A tyrosine stands out at this site, an aromatic ring on a surface built mostly from strands and loops. It belongs to the target, an Imm33-like domain-containing protein from Clostridium, and the binder is a nanobody. Target and binder are modelled together, so every structure and outcome here is a prediction, not a measurement.

Target sequence: MWVQLEQGILLNKLNLDGEMISFQDKIICTKGVLELDNIYLERNKQHEKGDSGWYIGPVDESIANNELEAYYAYQLIKIRPSIIQTLALPSGYMAIFNKDKVVAILDDNDIDI

Starting nanobody: QVQLQESGGGLVQAGGSLRLSCAASGSLTSDDVVGWYRQAPGKQREFVAISIGEGALYAGSVKGRFTISRDNAKNTVYLQMNSLEPEDTAVYYCNVLEDDVHYWGQGTQVTVSA

This is the structural model for those sequences.
Amino acid sequence: MWVQLEQGILLNKLNLDGEMISFQDKIICTKGVLELDNIYLERNKQHEKGDSGWYIGPVDESIANNELEAYYAYQLIKIRPSIIQTLALPSGYMAIFNKDKVVAILDDNDIDI
Amino acid sequence: QVQLQESGGGLVQAGGSLRLSCAASGSLTSDDVVGWYRQAPGKQREFVAISIGEGALYAGSVKGRFTISRDNAKNTVYLQMNSLEPEDTAVYYCNVLEDDVHYWGQGTQVTVSA
Repeated sequence: MWVQLEQGILLNKLNLDGEMISFQDKIICTKGVLELDNIYLERNKQHEKGDSGWYIGPVDESIANNELEAYYAYQLIKIRPSIIQTLALPSGYMAIFNKDKVVAILDDNDIDI
Repeated sequence: QVQLQESGGGLVQAGGSLRLSCAASGSLTSDDVVGWYRQAPGKQREFVAISIGEGALYAGSVKGRFTISRDNAKNTVYLQMNSLEPEDTAVYYCNVLEDDVHYWGQGTQVTVSA
């Protein structure tokens, strides 16, 4: 309920139709990424049911690794609730965070906030 | 308030290189998000590169060819552009995000001839 409100606020600011995810959808993360200040979220354009399409990686590629973890969306809400606002962005979008703040939102047309 | 001034644009042949500079009027810190964007005629502005902390992200079309960097002591942001293509022709804009406010430069023209 409150999750949809948070997502609606951002979508309205950007004048976008959302692409909703289920509470039980999976999100793929680089291992340890949720502890970092500077992260990016990227939503793959391919749409498979049960997969959100979201990947979370570190902005600093020097600390990136091939170890991936999957989280349910409800788990991420507990760990890092600030990302909830971006999870309904359409496929092909990227959101970049500094700590709990969205610092850029990008798409195929490179729209930023 | 931060004021930004880009320089280093110009005409270059395909395959060439340019380095853009963006001078900031205020102090840049590692917490500031700096970036480069570009706009070709008739197109929407597009993301080129963003730097925050010790990391950088690039648009897929420029990854491996462009490098963003900064010198906080000189309050300057750079974009090294290698292996330029005619499709890189655009006005390039520097952006700094400080305290939730985006600051933009006036832009510098880059033209890449075949």

Numbering runs sequentially along each chain, not by an antibody scheme. Residues belong to the binder unless labelled as the target's.

At the start, L57 in CDR2 lies against that tyrosine, target Y40, along with target V59 and I96. V33 in CDR1 and L97 in CDR3 meet target V103. D100 pairs with target K101, and framework K63 with target E61. Each variant is built on the running best and compared with it.

## Variant 1: G55P+A56W+D100E

G55P+A56W+D100E ranks far worse. Originally, G55 and A56 in CDR2 graze target V59, and D100 forms its salt bridge. The variant has no reliable placement on the target. Proline and tryptophan may strain or crowd the loop, but the replacements cannot be judged separately.

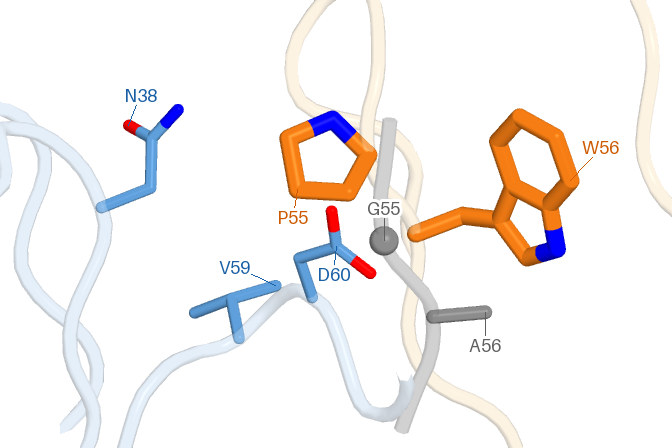
G55P and A56W near target N38, V59 and D60, with old side chains gray, new ones orange and target residues blue. Each close-up shows one of several predicted models, with close polar atoms joined by dashes; the text follows the consensus of the predictions, so the two can differ.

## Variant 2: A56P

A56P is expected to reduce affinity sharply. The light touch on target V59 gives way to a complex that cannot be modelled with confidence. Proline restricts the backbone and removes its amide hydrogen, and either change could upset CDR2.

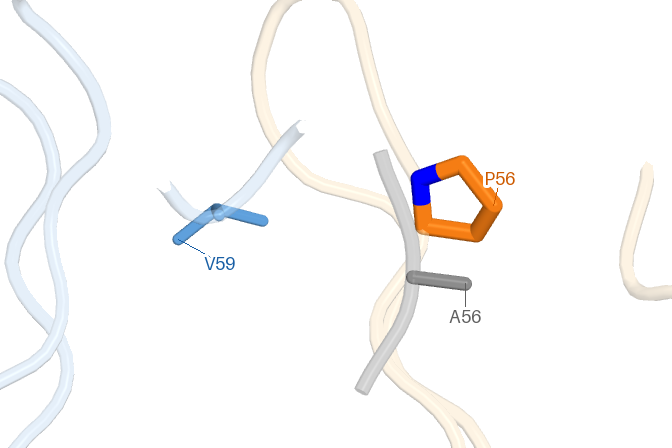
A56P beside target V59.

## Variant 3: L97Y

L97Y outperforms the starting design in silico and becomes the running best. Both side chains rest on target V103 from CDR3. The ring may cover this nonpolar surface more fully, though no new partner appears to explain the gain.

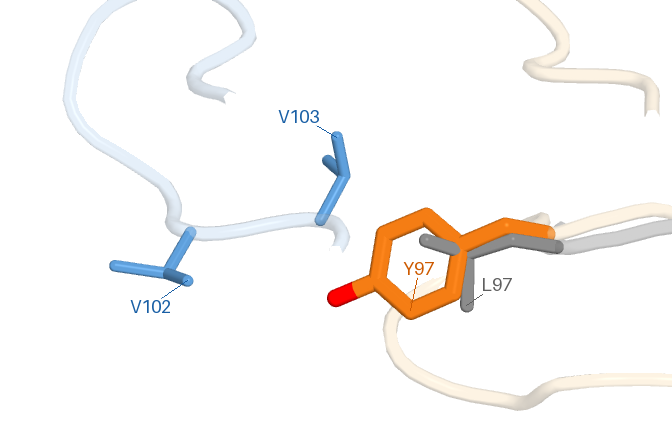
L97Y with target V102 and V103.

## Variant 4: S30D+E98K+H102D

With S30D+E98K+H102D, the design ranks worse. Positions 30 and 98 make no lasting contact before or after. In CDR3, H102 brushes target V103 and I113, whereas aspartate loses both, although D100 settles against target K101. An acid may be unwelcome near target D112.

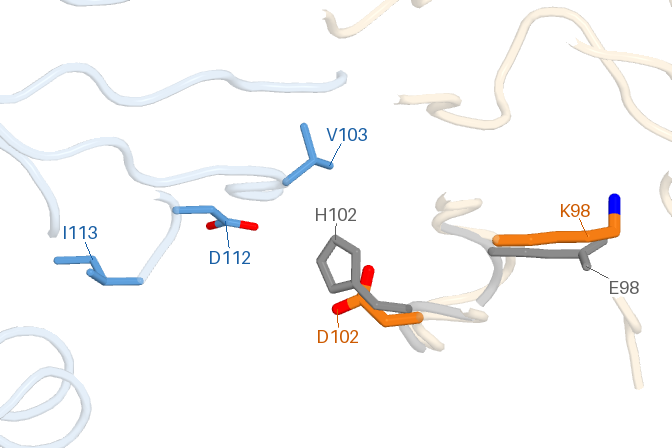
H102D and E98K with target V103, D112 and I113.

## Variant 5: E54R+L57I+Y97F

E54R+L57I+Y97F underperforms in silico. R54 in CDR2 turns a faint contact with target D60 into a salt bridge, while I57 and F97 keep their predecessors' partners. These contacts do not explain the decline, and a new ion pair evidently guarantees nothing.

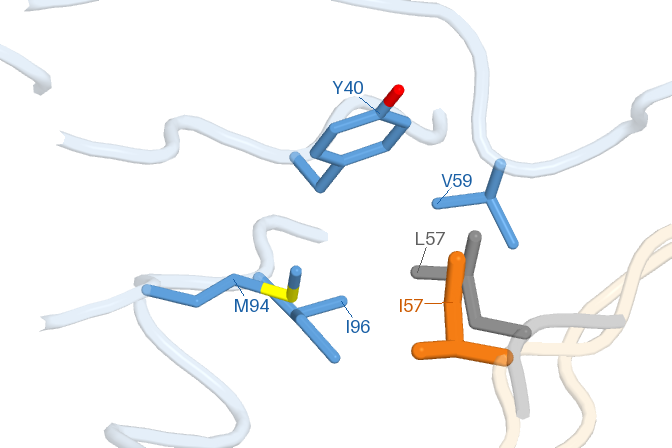
L57I among target Y40, V59, M94 and I96.

## Variant 6: I52L+L57Y

The pair I52L+L57Y ranks worse. In CDR2, L52 adds target V59 and N98 to its contact with target N38, and A59 and G60 now reach target D110. However, Y57 leaves target Y40 and V59, lying on target M94 and I96 instead. The ring may fit poorly where leucine sits.

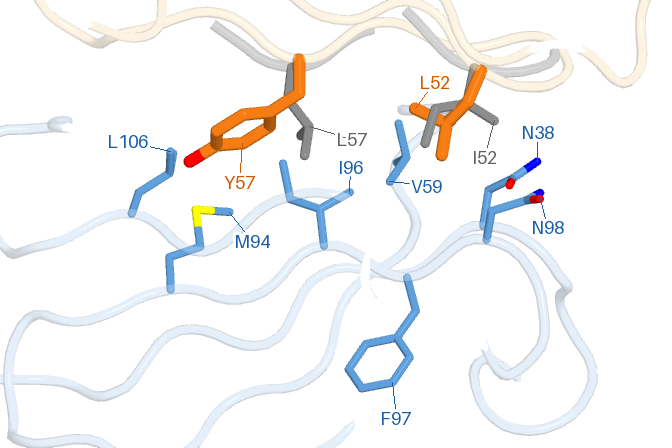
I52L and L57Y with target N38, V59, M94, I96 and N98.

## Variant 7: G53N+L57F

G53N+L57F is expected to reduce affinity. F57 keeps leucine's partners and adds target M94, while N53 loses glycine's slight contact with target N38. CDR1 gains contacts with target N98 and K99, but K63 loses its salt bridge to target E61. The binder seems to shift, at a net cost.

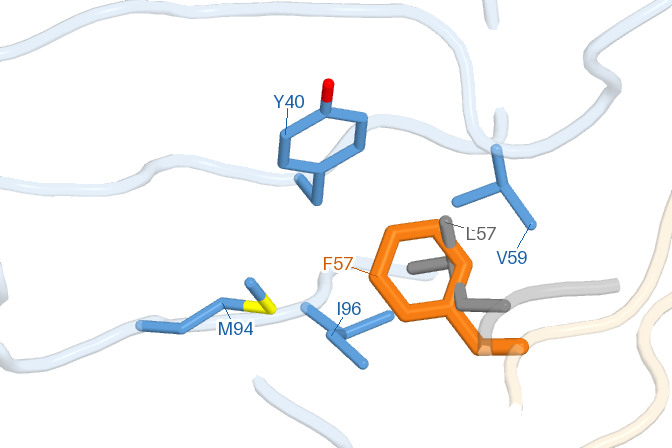
L57F with target Y40, V59, M94 and I96.

## Variant 8: A56W

On its own, A56W ranks worse. In the running best, A56 makes a backbone-to-backbone hydrogen bond with target V59. Tryptophan loses it and only skims target V59 and E61, suggesting that its bulk holds the backbones apart.

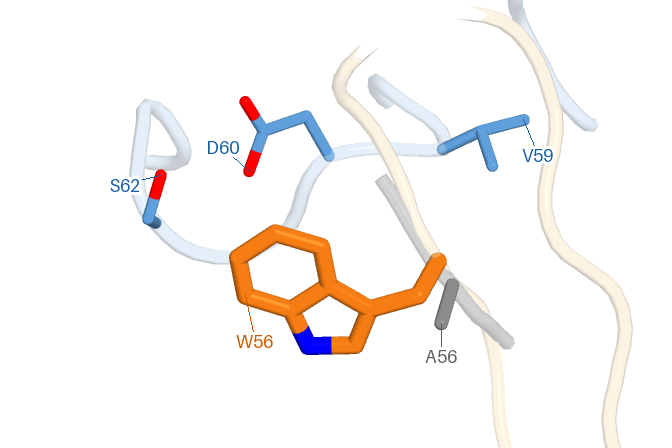
A56W near target V59, D60 and S62.

## Variant 9: I50V+Y97L+H102K

I50V+Y97L+H102K is expected to enhance affinity and is carried forward. Shortening position 50 in CDR2 loosens its contact with target I96, and the restored L97 still meets target V103. K102 trades histidine's glancing contacts for a salt bridge with target D112. That charge pairing is a plausible source of the gain, but it is not isolated.

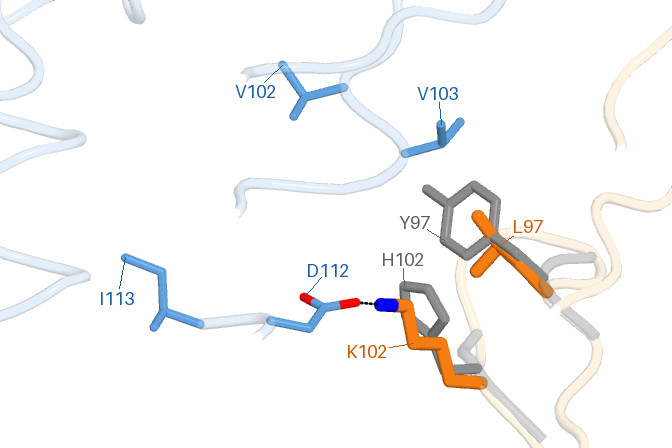
H102K and Y97L with target V102, V103, D112 and I113.

## Variant 10: A56S+D100N

A56S+D100N underperforms by a wide margin in silico. S56 makes a backbone hydrogen bond with target V59, which alanine only grazes in the current model. N100 still touches and hydrogen-bonds to target K101, but a neutral amide cannot keep the salt bridge. The lost charge may matter, although serine could share the blame.

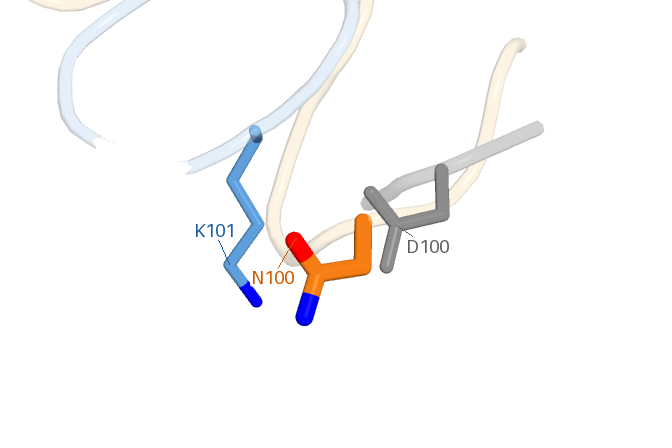
D100N beside target K101.

## Variant 11: D31S+E98R

D31S+E98R ranks better and becomes the running best. Position 31 in CDR1 stays at the fringe of target N98, and position 98 in CDR3 has no steady partner either way. In the framework, R45 gains a backbone hydrogen bond with target D112 as Y37 loses its bond to that residue. Shedding negative charge may suit this acid-rich target, but direct contacts leave the gain unexplained.

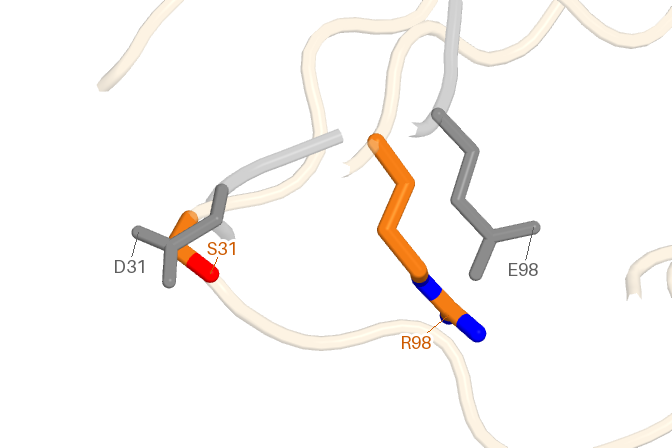
D31S and E98R, with no target residue close enough to draw.

## Variant 12: V50A+I52T

V50A+I52T is expected to reduce affinity greatly. Beforehand, I52 nestles among target N38, V59, N98 and V103, and V50 lightly meets target I96 and V103. Afterwards no dependable binding arrangement emerges. Smaller side chains, one of them polar, probably leave this central patch underfilled.

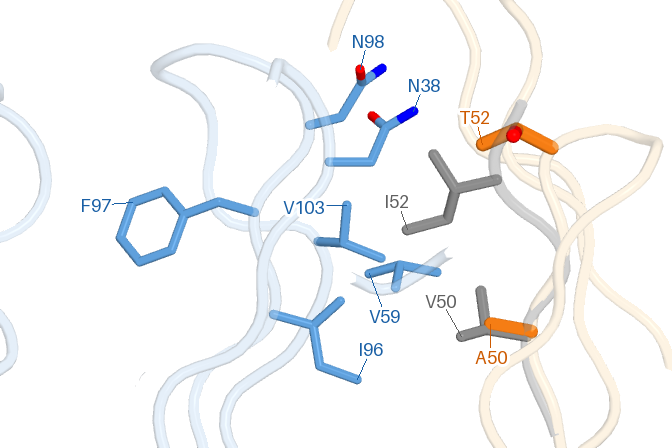
I52T and V50A, laid onto the earlier design's pose, with target N38, V59, I96, N98 and V103.

## Variant 13: L57A+A59D

L57A+A59D ranks much worse, and its position on the target is uncertain. Alanine is too short to span target Y40, V59 and I96 as leucine does. Aspartate also brings negative charge to where A59 brushes target D110. Lost packing and repulsion are both plausible causes.

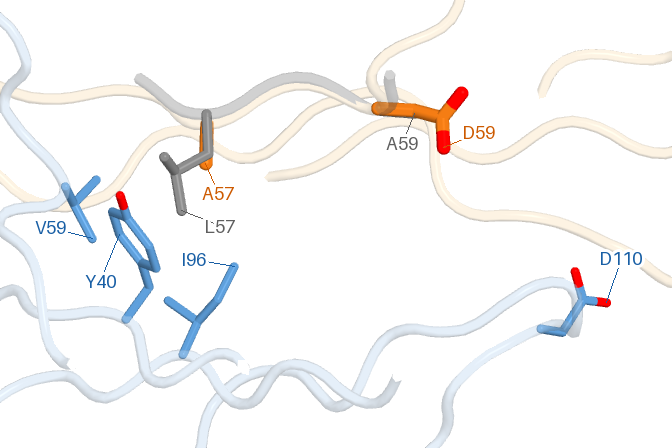
L57A and A59D with target Y40, V59, I96 and D110.

## Variant 14: V33I+K102D

In silico, V33I+K102D underperforms badly. In the running best, V33 sits against target N98 and V103, and K102 hydrogen-bonds to the backbone of target V103. The variant yields no trustworthy complex. Isoleucine may crowd its spot, while aspartate cannot donate lysine's hydrogen bond and reverses the charge near target D112.

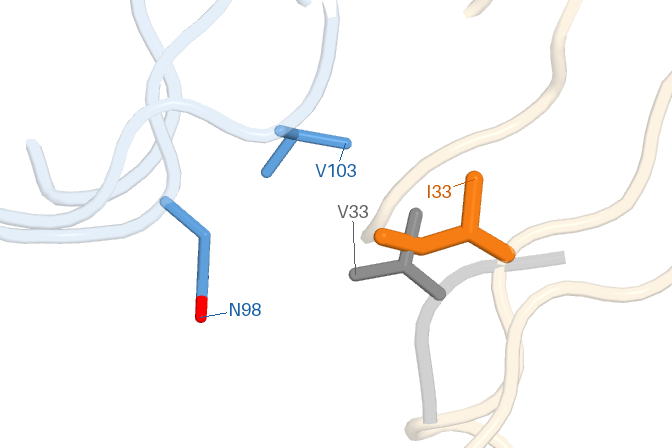
V33I with target N98 and V103.

## Variant 15: I52D+G55F

The combination I52D+G55F ranks far worse, with no convincing fit to the target. Aspartate would bury a charge where I52 meets target V59 and V103. Phenylalanine adds a ring where G55 just clears target V59 and D60. Either could be disruptive.

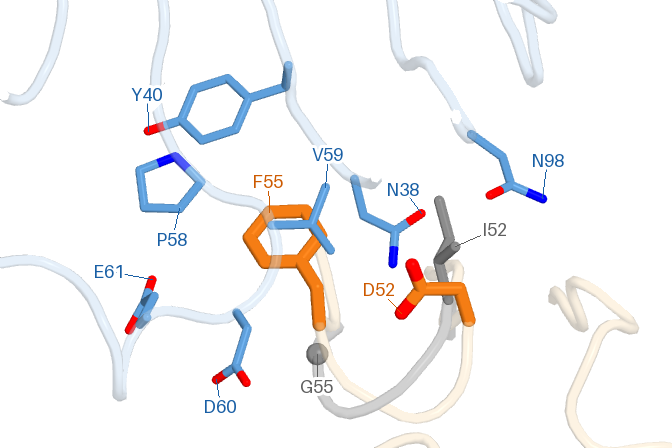
I52D and G55F, laid onto the earlier design's pose, near target N38, V59, D60 and N98.

## Variant 16: A56S+L57Y

For A56S+L57Y, a large reduction in affinity is expected. A56 had skimmed target V59 and L57 had lain across target Y40, V59 and I96, but the variant cannot be placed reliably. Each replacement also appears in an earlier unfavorable combination, so neither can be singled out.

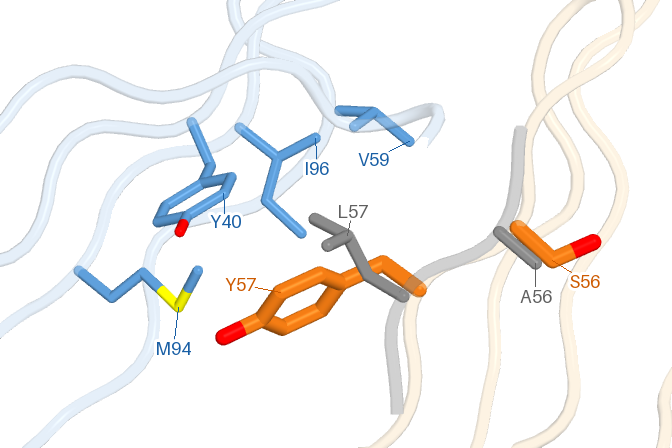
L57Y and A56S with target Y40, V59, M94 and I96.

## Variant 17: E54Q+G55F

E54Q+G55F underperforms heavily in silico. Q54 loses glutamate's faint contact with target D60. F55 presses on target N38, V59 and D60, which is more contact than glycine makes, but the nanobody sits differently. The original arrangement may have no room for the ring.

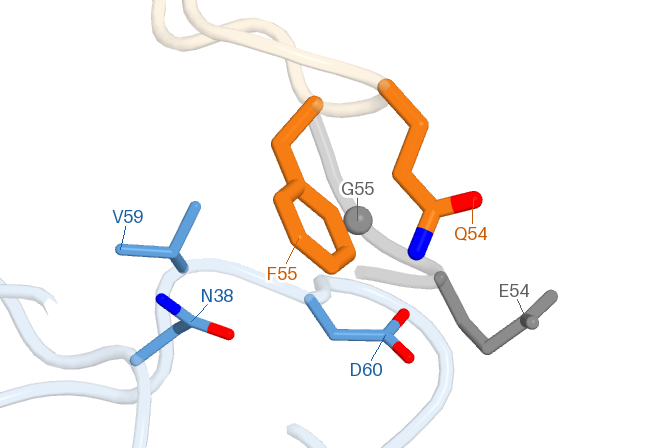
G55F and E54Q with target N38, V59 and D60.

## Variant 18: G53S+G55A

G53S+G55A ranks far worse. S53 grazes target N38 just as glycine does, and A55 lies more firmly on target V59 and D60, while V33 loses target N98. Such a cost from small additions suggests that CDR2 relies on the backbone freedom or close approach of at least one glycine.

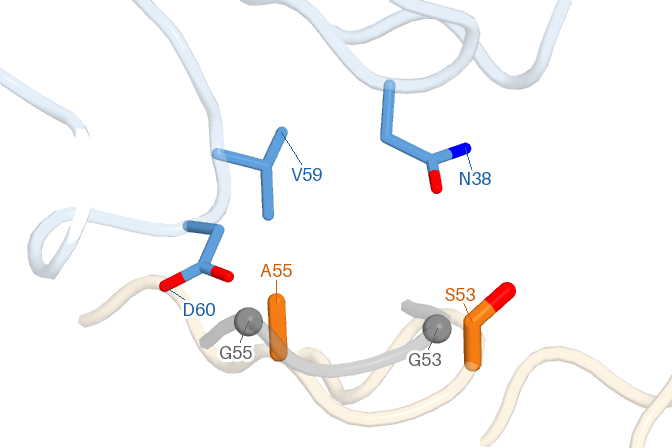
G55A and G53S with target N38, V59 and D60.

## Variant 19: K102R

K102R is expected to reduce affinity. Arginine keeps the hydrogen bond to the backbone of target V103 and adds a salt bridge with target D112, which Y37 also bonds to again. However, V33 loses target N98, R45 loses its backbone bond to target D112, and D100 fits less closely against target K101. The larger side chain appears to disturb contacts elsewhere.

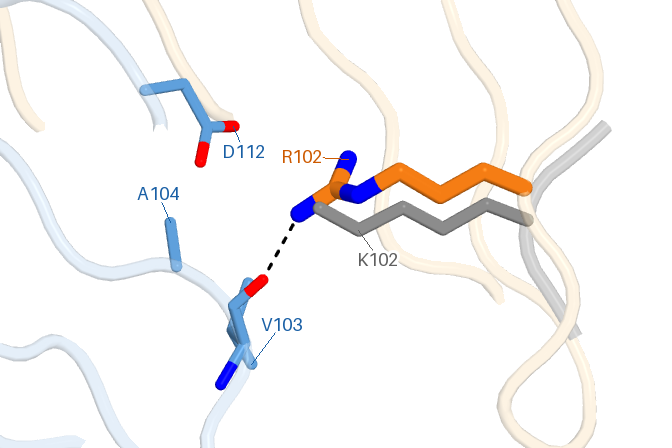
K102R with target V103, A104 and D112.

## What this target wants

The overall best is variant 11, which carries D31S+I50V+E98R+H102K relative to the start. It ranks far better than the starting design, and its interface is modelled with moderate confidence.

Final nanobody: QVQLQESGGGLVQAGGSLRLSCAASGSLTSSDVVGWYRQAPGKQREFVAVSIGEGALYAGSVKGRFTISRDNAKNTVYLQMNSLEPEDTAVYYCNVLRDDVKYWGQGTQVTVSA

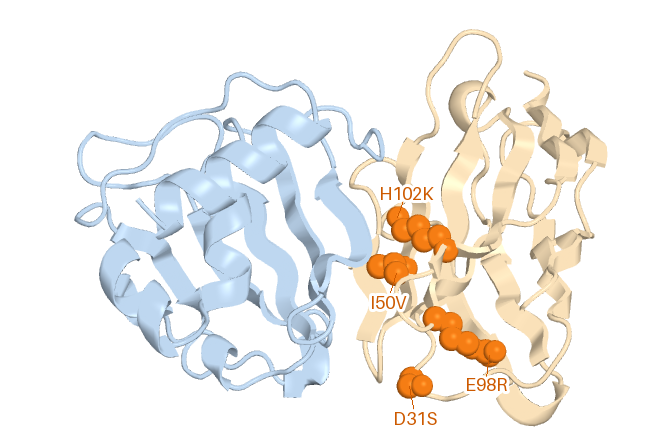
The final complex, with the target pale blue, the binder pale orange and side chains that differ from the start as orange spheres.

The predictions favor a core of aliphatic side chains: I52 among target N38, V59, N98 and V103, L57 across target Y40, V59 and I96, and V33 and L97 on target V103. Position 97 also accepts tyrosine. The framework extends the interface, with F47 on target I96 and L106, and Y37, Q44 and R45 along target I111 and D112.

Around this core, they favor an acid at 100 facing target K101, a base at 63 facing target E61, and lysine over arginine or aspartate at 102. Less negative charge at 31 and 98 also appears helpful.

They favor keeping CDR2 compact, with glycine at 53 and 55 and alanine at 56. Proline and tryptophan at 56 each fare worse on their own. The other warnings come from combined replacements and are less certain: avoid enlarging the glycines, making 52 smaller or polar, and exchanging L57 for a ring or a shorter side chain.